The target is a Cro/Cl family transcriptional regulator from Burkholderiales.

Target sequence: METLKQAVEARGLKASAELLAVTPQRLSNWMERGVPVEHCAAVDAALGVSRKTLRPDDWHLIWPELGTPAEAKEAAHG

Starting antibody Fv (heavy chain HC, light chain LC, each numbered sequentially): VH: QVQLQQSGAELVKPGASVKISCKASGVSFTDHDMNWVKQRPGKGLEWIGQIDPGYGLVNYNGKFKGKATLTADKSSSTAYMQLSSLSSEDSAVYFCARLFEYVGGIPASYWGQGTSVTVSS VL: DIQMTQTTSSLSASLGDRVTISCRASQDIDDVLNWYQQKPDGTVKLLIYYADRLASGVPSRFSGSGSGTDYSLTISNLEQEDIATYFCQQFLGTISTFGGGTKLEIK

The predicted pose of the binder on its target:
Amino acid sequence: METLKQAVEARGLKASAELLAVTPQRLSNWMERGVPVEHCAAVDAALGVSRKTLRPDDWHLIWPELGTPAEAKEAAHG
Amino acid sequence: QVQLQQSGAELVKPGASVKISCKASGVSFTDHDMNWVKQRPGKGLEWIGQIDPGYGLVNYNGKFKGKATLTADKSSSTAYMQLSSLSSEDSAVYFCARLFEYVGGIPASYWGQGTSVTVSS
Amino acid sequence: DIQMTQTTSSLSASLGDRVTISCRASQDIDDVLNWYQQKPDGTVKLLIYYADRLASGVPSRFSGSGSGTDYSLTISNLEQEDIATYFCQQFLGTISTFGGGTKLEIK
Repeated sequence: METLKQAVEARGLKASAELLAVTPQRLSNWMERGVPVEHCAAVDAALGVSRKTLRPDDWHLIWPELGTPAEAKEAAHG
Repeated sequence: QVQLQQSGAELVKPGASVKISCKASGVSFTDHDMNWVKQRPGKGLEWIGQIDPGYGLVNYNGKFKGKATLTADKSSSTAYMQLSSLSSEDSAVYFCARLFEYVGGIPASYWGQGTSVTVSS
Repeated sequence: DIQMTQTTSSLSASLGDRVTISCRASQDIDDVLNWYQQKPDGTVKLLIYYADRLASGVPSRFSGSGSGTDYSLTISNLEQEDIATYFCQQFLGTISTFGGGTKLEIK
């Protein structure tokens, strides 16, 4: 529900970057350009931003297990 | 032990290009950004830009857009900076650096030894 | 881009002195600021991260302070090995900048 920018704004950039063990610049780049697939689970765990929210255009291809049966069926047709 | 080893000094003519290398060892190459910093003789440090070696994402100081091109080769754990259209203003020592990163959970900074570039007629 | 200003470009002090070096940001940087020491041989070392946290292996005579736009590095009980140039650096957002540096000399 909450976007990455909203979660980072709520905690502070410094605090969010510390939780992820990345630089503030690296986290800022993710907010501007998207979170890499292999870092999405860590961002979800640390900041509570769902992987669906982090990757709205392709989460169903990357993590089909996160979808409902209807969402999984739709992805299978693509 | 973390090390950043830079290529050797360059003496070049105006208008030429140079490519400086920075080989990283002792820490994951792709987990942290590589920064490049300019220092003219007797002057301060200027941040040129950074590259995420895992994804090739680059940010430049606007002053260096068109001057510097940052790349990385994951297979050799080497970052590169190309400087184009060299002029006397580009004569400087250039550092690669992991300016601030976590190593074993501990914040640290690692700098290359610097590469001197001299642009002369 | 966020501009970082160190208005004092050089200063001289005596051994044992307490020295304060200032750094000002053009906007609030939320303590996302490091201090670096560059020795005369050109080597650079992280002293302080996130404005006031002492980096590993750095003597406790170094300390950082400040918030918002105004930051300081303090060296107490100055020693010969503290001859160096000191740089602040902000790393908020996608673009980083250094201050102009403050060269410290021993009288």

All structures and binding effects described here are computed predictions, not measurements.

The HC Leu57→Gln/LC Phe91→Met variant is predicted to outperform the starting design in binding and becomes the reference. HC Gln57 keeps contact with target Arg33 but not Asn29, while LC Met91 still rests against target Pro24. New hydrogen bonds from HC Gln50 to target Asn29 and from the HC Val58 backbone to target Arg33 may explain the gain.

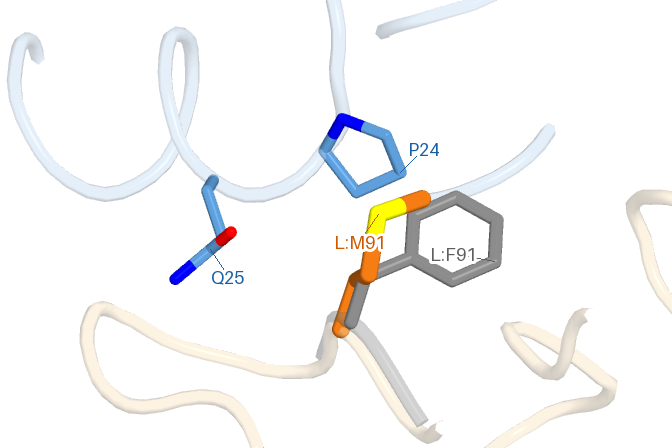
LC Phe91→Met beside target Pro24 and Gln25, with the old side chain gray, the new one orange and target residues blue. The close-ups each come from a single predicted structure, whose polar contacts are dashed; the description keeps to bonds found in a majority of the models.

HC Asp52→Glu/HC Tyr102→Ile/LC Leu92→Tyr tightens the modelled hold on the target, giving a new reference. HC Glu52 trades a salt bridge with target Arg26 for a hydrogen bond to Asn29, and HC Ile102 retains target Val22 but loses Ala21. LC Tyr92 stays against target Leu13 and adds a backbone hydrogen bond to Ser28. LC Asp30 gains hydrogen bonds to the target backbone at Leu13 and Lys14, which may also help.

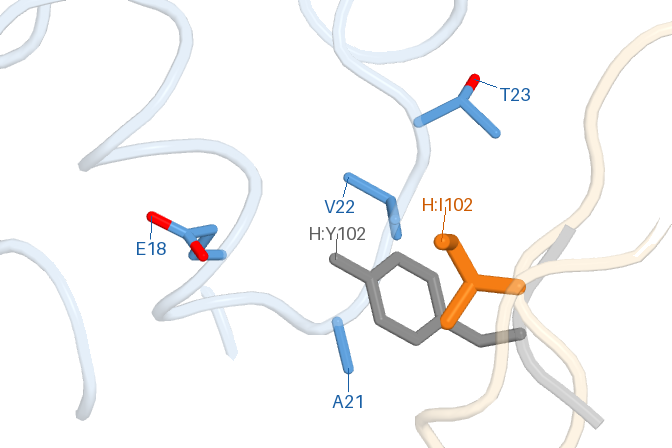
HC Tyr102→Ile near target Ala21, Val22 and Thr23.

HC Tyr55→Asn/LC Val32→Phe is expected to make binding far inferior to that of the reference. No reliable pose emerges. The mutations remove a ring that lies on target Pro36 and hydrogen-bonds to Glu38, and may crowd target Lys14 and Pro24, where valine fitted.

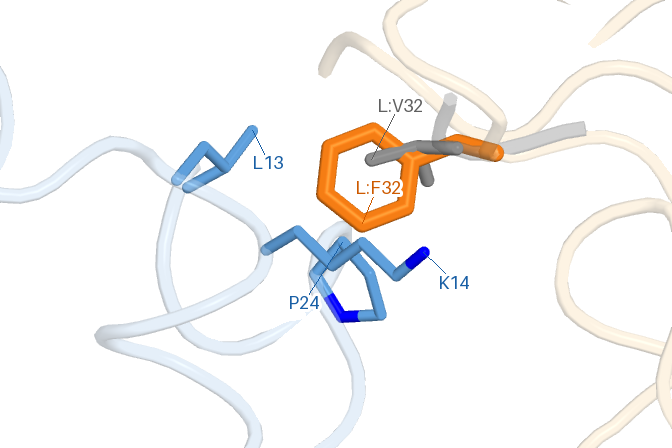
LC Val32→Phe near target Leu13, Lys14 and Pro24.

The predicted affinity of HC Tyr55→Asp/HC Phe100→Leu is lower than that of the reference. HC Asp55 makes no lasting contact, plausibly because it is short and shares the charge of target Glu38. HC Leu100 only grazes target Thr23, and the HC Val58 backbone bond to target Arg33 disappears.

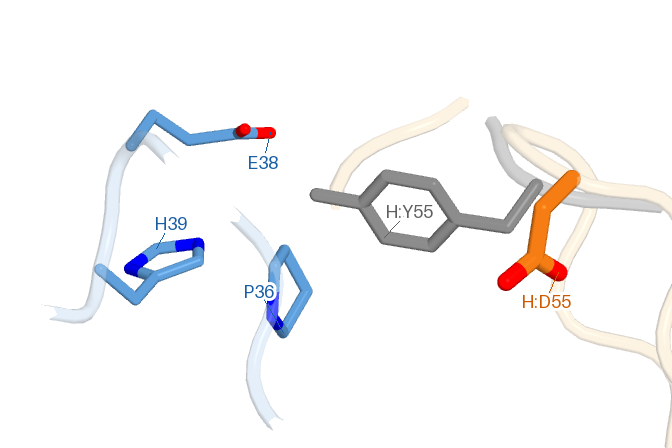
HC Tyr55→Asp near target Pro36 and Glu38.

The substitution set HC Gln57→Asp/LC Tyr92→Phe roughly matches the reference in the prediction and is not carried forward. HC Asp57 lies against target Arg33 without forming a salt bridge. LC Phe92 preserves the contact with target Leu13 and the backbone bond to Ser28, suggesting that the tyrosine hydroxyl is dispensable.

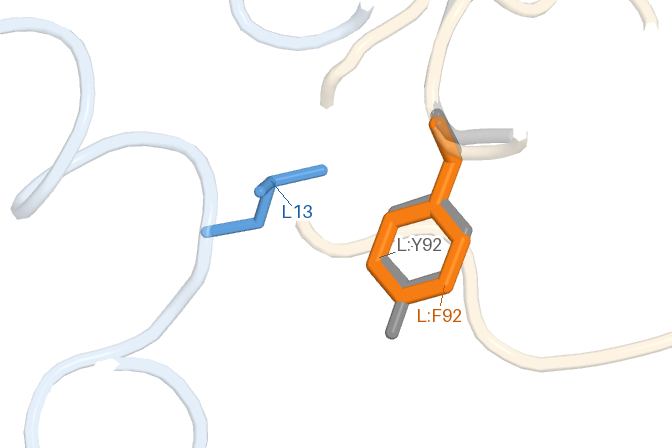
LC Tyr92→Phe beside target Leu13.

According to the model, HC Asp33→Ala/LC Tyr50→Lys/LC Thr94→Asn greatly diminishes binding. The pose is too uncertain to assign contacts. In the reference, HC Asp33 pairs with target Arg26, LC Tyr50 covers target Lys14, Glu18 and Pro24, and LC Thr94 meets target Gln25, Ser28 and Asn29. Replacing the broad ring with a positive charge beside target Lys14 is one possible cause.

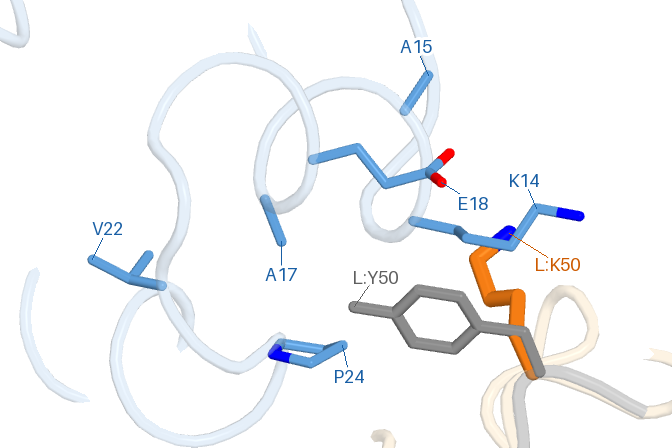
LC Tyr50→Lys near target Lys14, Glu18 and Pro24, with the variant laid onto the earlier pose.

Computed binding of HC Asp33→Ile/HC Asn59→Ser/LC Asp30→Pro/LC Tyr92→Met parallels that of the reference, which stays. HC Ile33 replaces the salt bridge with packing against target Gln25 and Arg26, and HC Ser59 hydrogen-bonds to target Arg33 but no longer Asn29. LC Pro30 and LC Met92 lose their hydrogen bonds, though the methionine still meets target Leu13. New packing and a bond from HC Asn35 to target Gln25 may compensate.

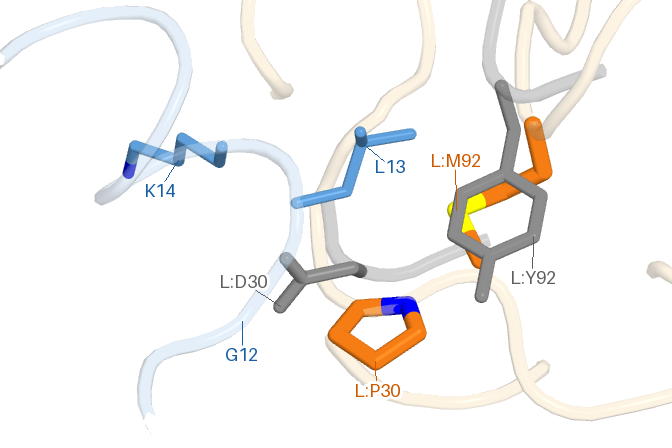
LC Tyr92→Met and LC Asp30→Pro near target Leu13 and Lys14.

HC Tyr55→Trp/HC Phe100→Tyr/LC Ser96→Ala loosens the modelled hold. HC Trp55 spreads over target Gly34, Val35 and Pro36 but loses the Glu38 hydrogen bond, and HC Gln50 loses its bond to target Gln25. HC Tyr100 adds contact with target Pro24, while LC position 96 remains peripheral. The extra aromatic contact apparently does not repay the polar losses.

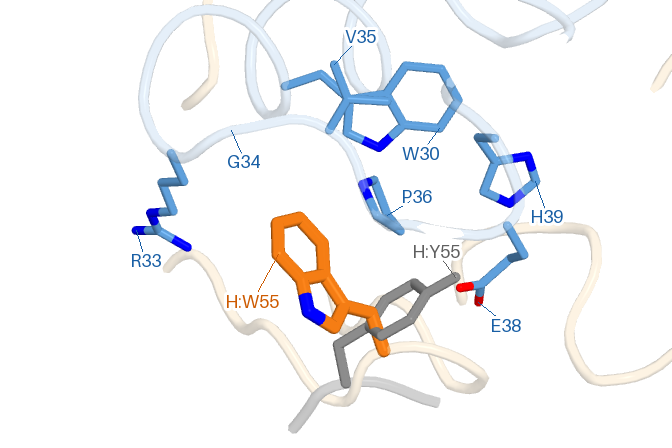
HC Tyr55→Trp near target Gly34, Val35, Pro36 and Glu38.

HC Asn59→Gly/LC Val32→Pro leaves predicted binding far inferior to that of the reference. Lacking a side chain, HC Gly59 forfeits the hydrogen bonds to target Asn29 and Arg33, and the neighbouring HC Val58 backbone bond goes too. LC Pro32 keeps target Pro24 but loses Lys14, so both chains give up contacts.

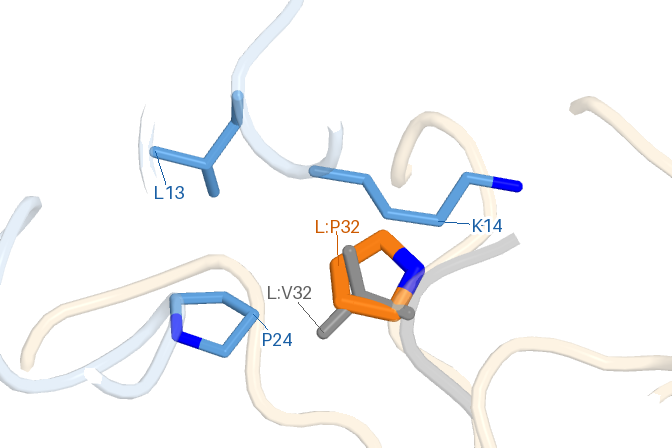
LC Val32→Pro near target Leu13, Lys14 and Pro24.

Expected affinity is about unchanged with HC Asp33→Leu/LC Asp30→Ser, and the reference stands. HC Leu33 lies against target Arg26 without pairing with its charge, and LC Ser30 loses the bonds to the backbone of target Leu13 and Lys14. Neither aspartate seems essential.

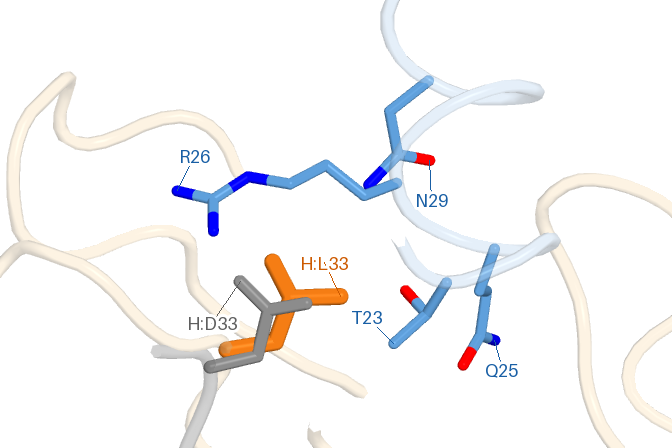
HC Asp33→Leu near target Gln25 and Arg26.

The set LC Asp31→Asn/LC Tyr50→Val/LC Gly93→Asn falls far short of the reference in the prediction. Neutral LC Asn31 cannot keep the salt bridge with target Lys14. LC Val50 still contacts that lysine and gains a backbone hydrogen bond to it, but is presumably too small to span target Glu18 and Pro24. LC Asn93 only brushes target Ser28.

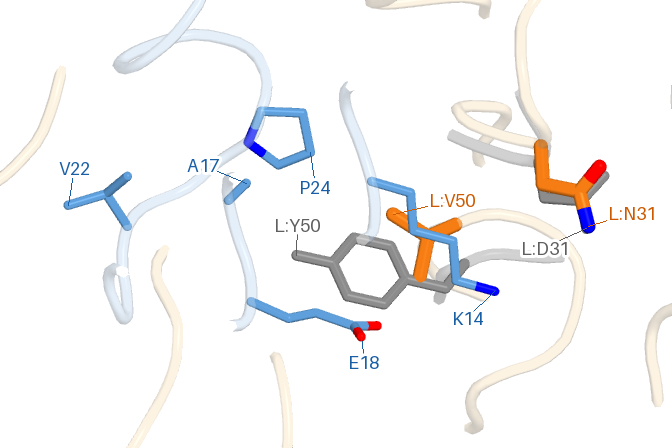
LC Tyr50→Val and LC Asp31→Asn near target Lys14, Glu18 and Pro24.

In the model, HC Gln50→Trp/LC Asp31→Glu has little effect on binding and is not retained. LC Glu31 preserves the salt bridge with target Lys14. HC Trp50 packs against target Gln25 and Asn29, apparently substituting for the glutamine's hydrogen bonds.

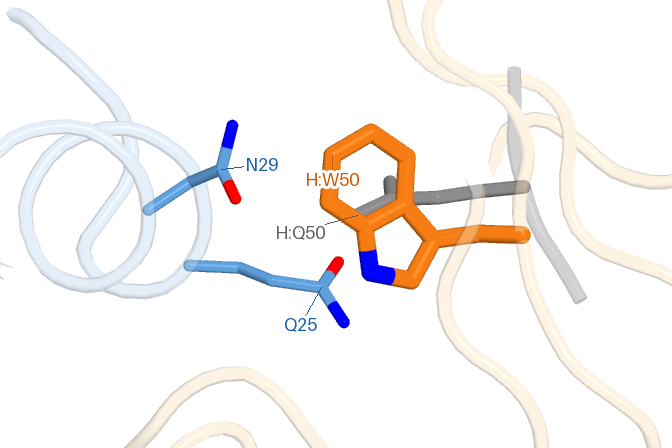
HC Gln50→Trp beside target Gln25 and Asn29.

HC Ile102→Leu/LC Asp31→Trp/LC Tyr50→His/LC Thr94→Glu underperforms the reference in computed binding. The antibody adopts a different pose: LC Trp31 and LC His50 leave target Lys14 for the region around Arg33, HC Leu102 moves to target Leu13, and LC Glu94 merely skims target Thr23. Losing both partners of target Lys14 may unseat the original arrangement.

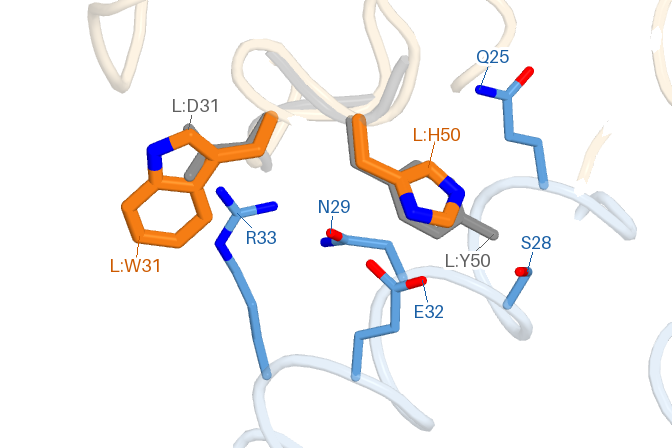
LC Tyr50→His and LC Asp31→Trp near target Asn29, Glu32 and Arg33, with the old binder laid onto the new pose.

With HC Gln50→Thr/LC Asp31→Ser/LC Arg53→Leu/LC Ile95→Asn, the predicted hold is looser. LC Ser31 and LC Leu53 give up salt bridges with target Lys14 and Glu18, respectively, which may outweigh removing the arginine's positive charge from beside that lysine. The shorter HC Thr50 loses the hydrogen bonds to target Gln25 and Asn29, and LC position 95 stays marginal.

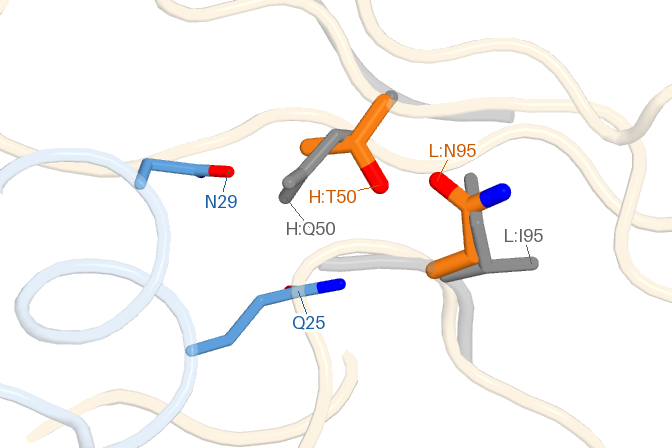
HC Gln50→Thr and LC Ile95→Asn near target Gln25 and Asn29.

HC Asp31→Gly/HC Glu101→Asp/LC Val32→Ile/LC Ala55→Leu is expected to bind better than the reference and replaces it. LC Ile32, one carbon larger than valine, adds target Leu13 to its contacts with Lys14 and Pro24. This is a plausible but unisolated source of the gain, since HC Asp101 and LC Leu55 make little or no contact. Hydrogen bonds from HC positions 31 and 50 and LC Tyr92 are lost.

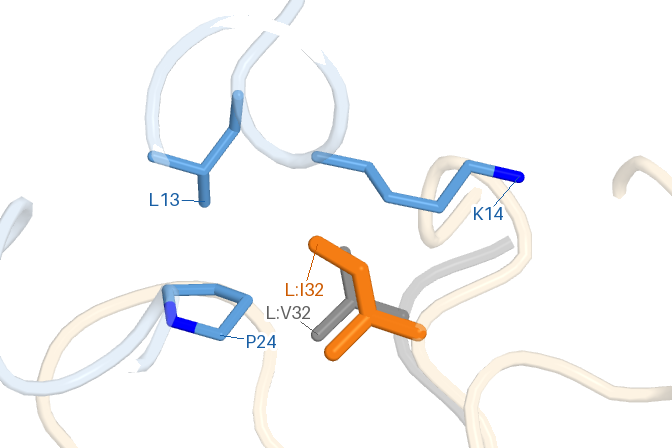
LC Val32→Ile near target Leu13, Lys14 and Pro24.

The modelled affinity of LC Tyr50→Leu/LC Gly93→Ala is far below that of the new reference. LC Leu50 retains target Lys14 but loses Glu18 and Pro24. Both LC Ala93, through its backbone, and HC Gln50 gain hydrogen bonds to target Gln25, yet these apparently cannot replace the ring's coverage.

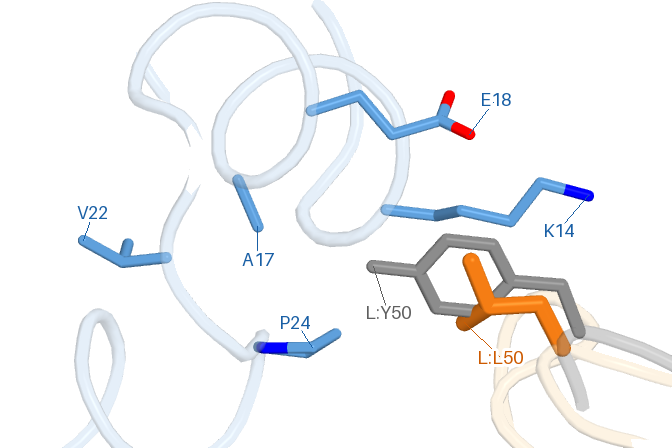
LC Tyr50→Leu near target Lys14, Glu18 and Pro24.

The set HC Tyr55→Met/HC Asn59→Asp/LC Tyr92→Phe trails the reference in the prediction. HC Met55 touches target Glu38 without a hydrogen bond and leaves Pro36. HC Asp59 exchanges its hydrogen bonds to target Asn29 and Arg33 for a salt bridge with the arginine. LC Phe92 keeps target Leu13 and was tolerated earlier, so suspicion falls on the HC mutations.

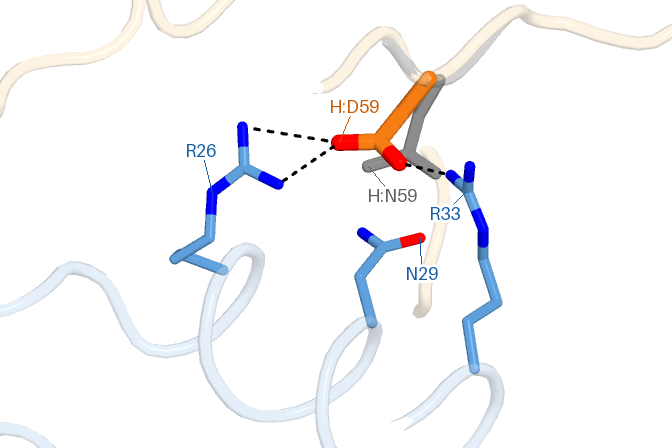
HC Asn59→Asp near target Asn29 and Arg33, with the old binder laid onto the new pose.

By the model's account, HC Tyr55→Phe/HC Phe100→Met/HC Glu101→Lys, the last replacing the reference's Asp101, together with HC Ile102→Val, sharply diminishes binding. HC Phe55 keeps target Pro36 but lacks the hydroxyl that bonded to Glu38. HC Val102 loses target Val22, while HC Met100 and HC Lys101 scarcely reach target Thr23. These losses may add up.

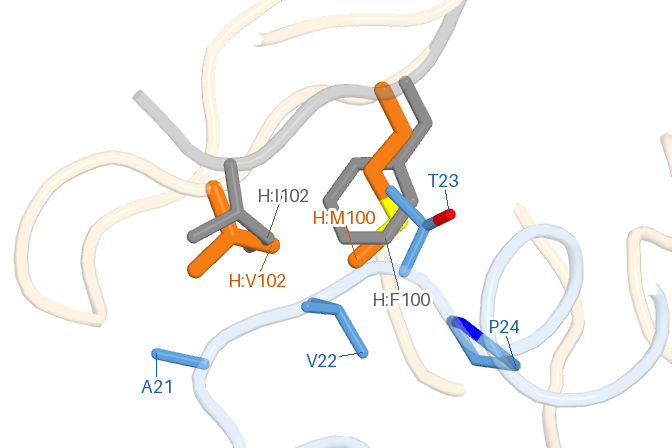
HC Ile102→Val and HC Phe100→Met near target Ala21, Val22, Thr23 and Pro24.

The best design overall combines the three retained variants and is predicted to bind far better than the start, with a confidently modelled interface.

Final sequence: VH: QVQLQQSGAELVKPGASVKISCKASGVSFTGHDMNWVKQRPGKGLEWIGQIEPGYGQVNYNGKFKGKATLTADKSSSTAYMQLSSLSSEDSAVYFCARLFDIVGGIPASYWGQGTSVTVSS VL: DIQMTQTTSSLSASLGDRVTISCRASQDIDDILNWYQQKPDGTVKLLIYYADRLLSGVPSRFSGSGSGTDYSLTISNLEQEDIATYFCQQMYGTISTFGGGTKLEIK

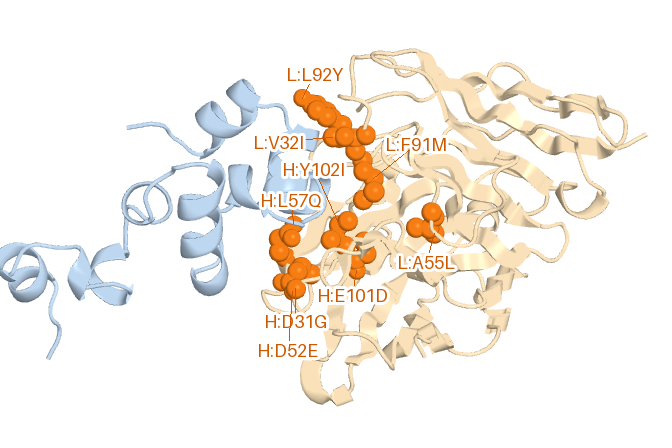
The final complex, with the target pale blue, the binder pale orange and side chains that differ from the start shown as orange spheres.

The predictions favor tyrosine at two positions: LC 50, spanning target Lys14, Glu18 and Pro24, and HC 55, resting on target Pro36 while bonding to Glu38. Every variant replacing either fares worse, although always with other mutations present. They also favor an acid at LC 31 for target Lys14, arginine at LC 53 for target Glu18, and a neutral hydrogen-bonding residue at HC 59 for target Arg33. Isoleucine suits LC 32, against target Leu13, Lys14 and Pro24, and HC 102, against target Ala21 to Thr23, with phenylalanine at HC 100 also meeting that threonine. HC 33, HC 57, LC 30 and LC 92 appear more permissive. Changes to avoid, on these predictions, are replacing either tyrosine, removing the charge at LC 31, placing phenylalanine or proline at LC 32, and stripping the side chain from HC 59.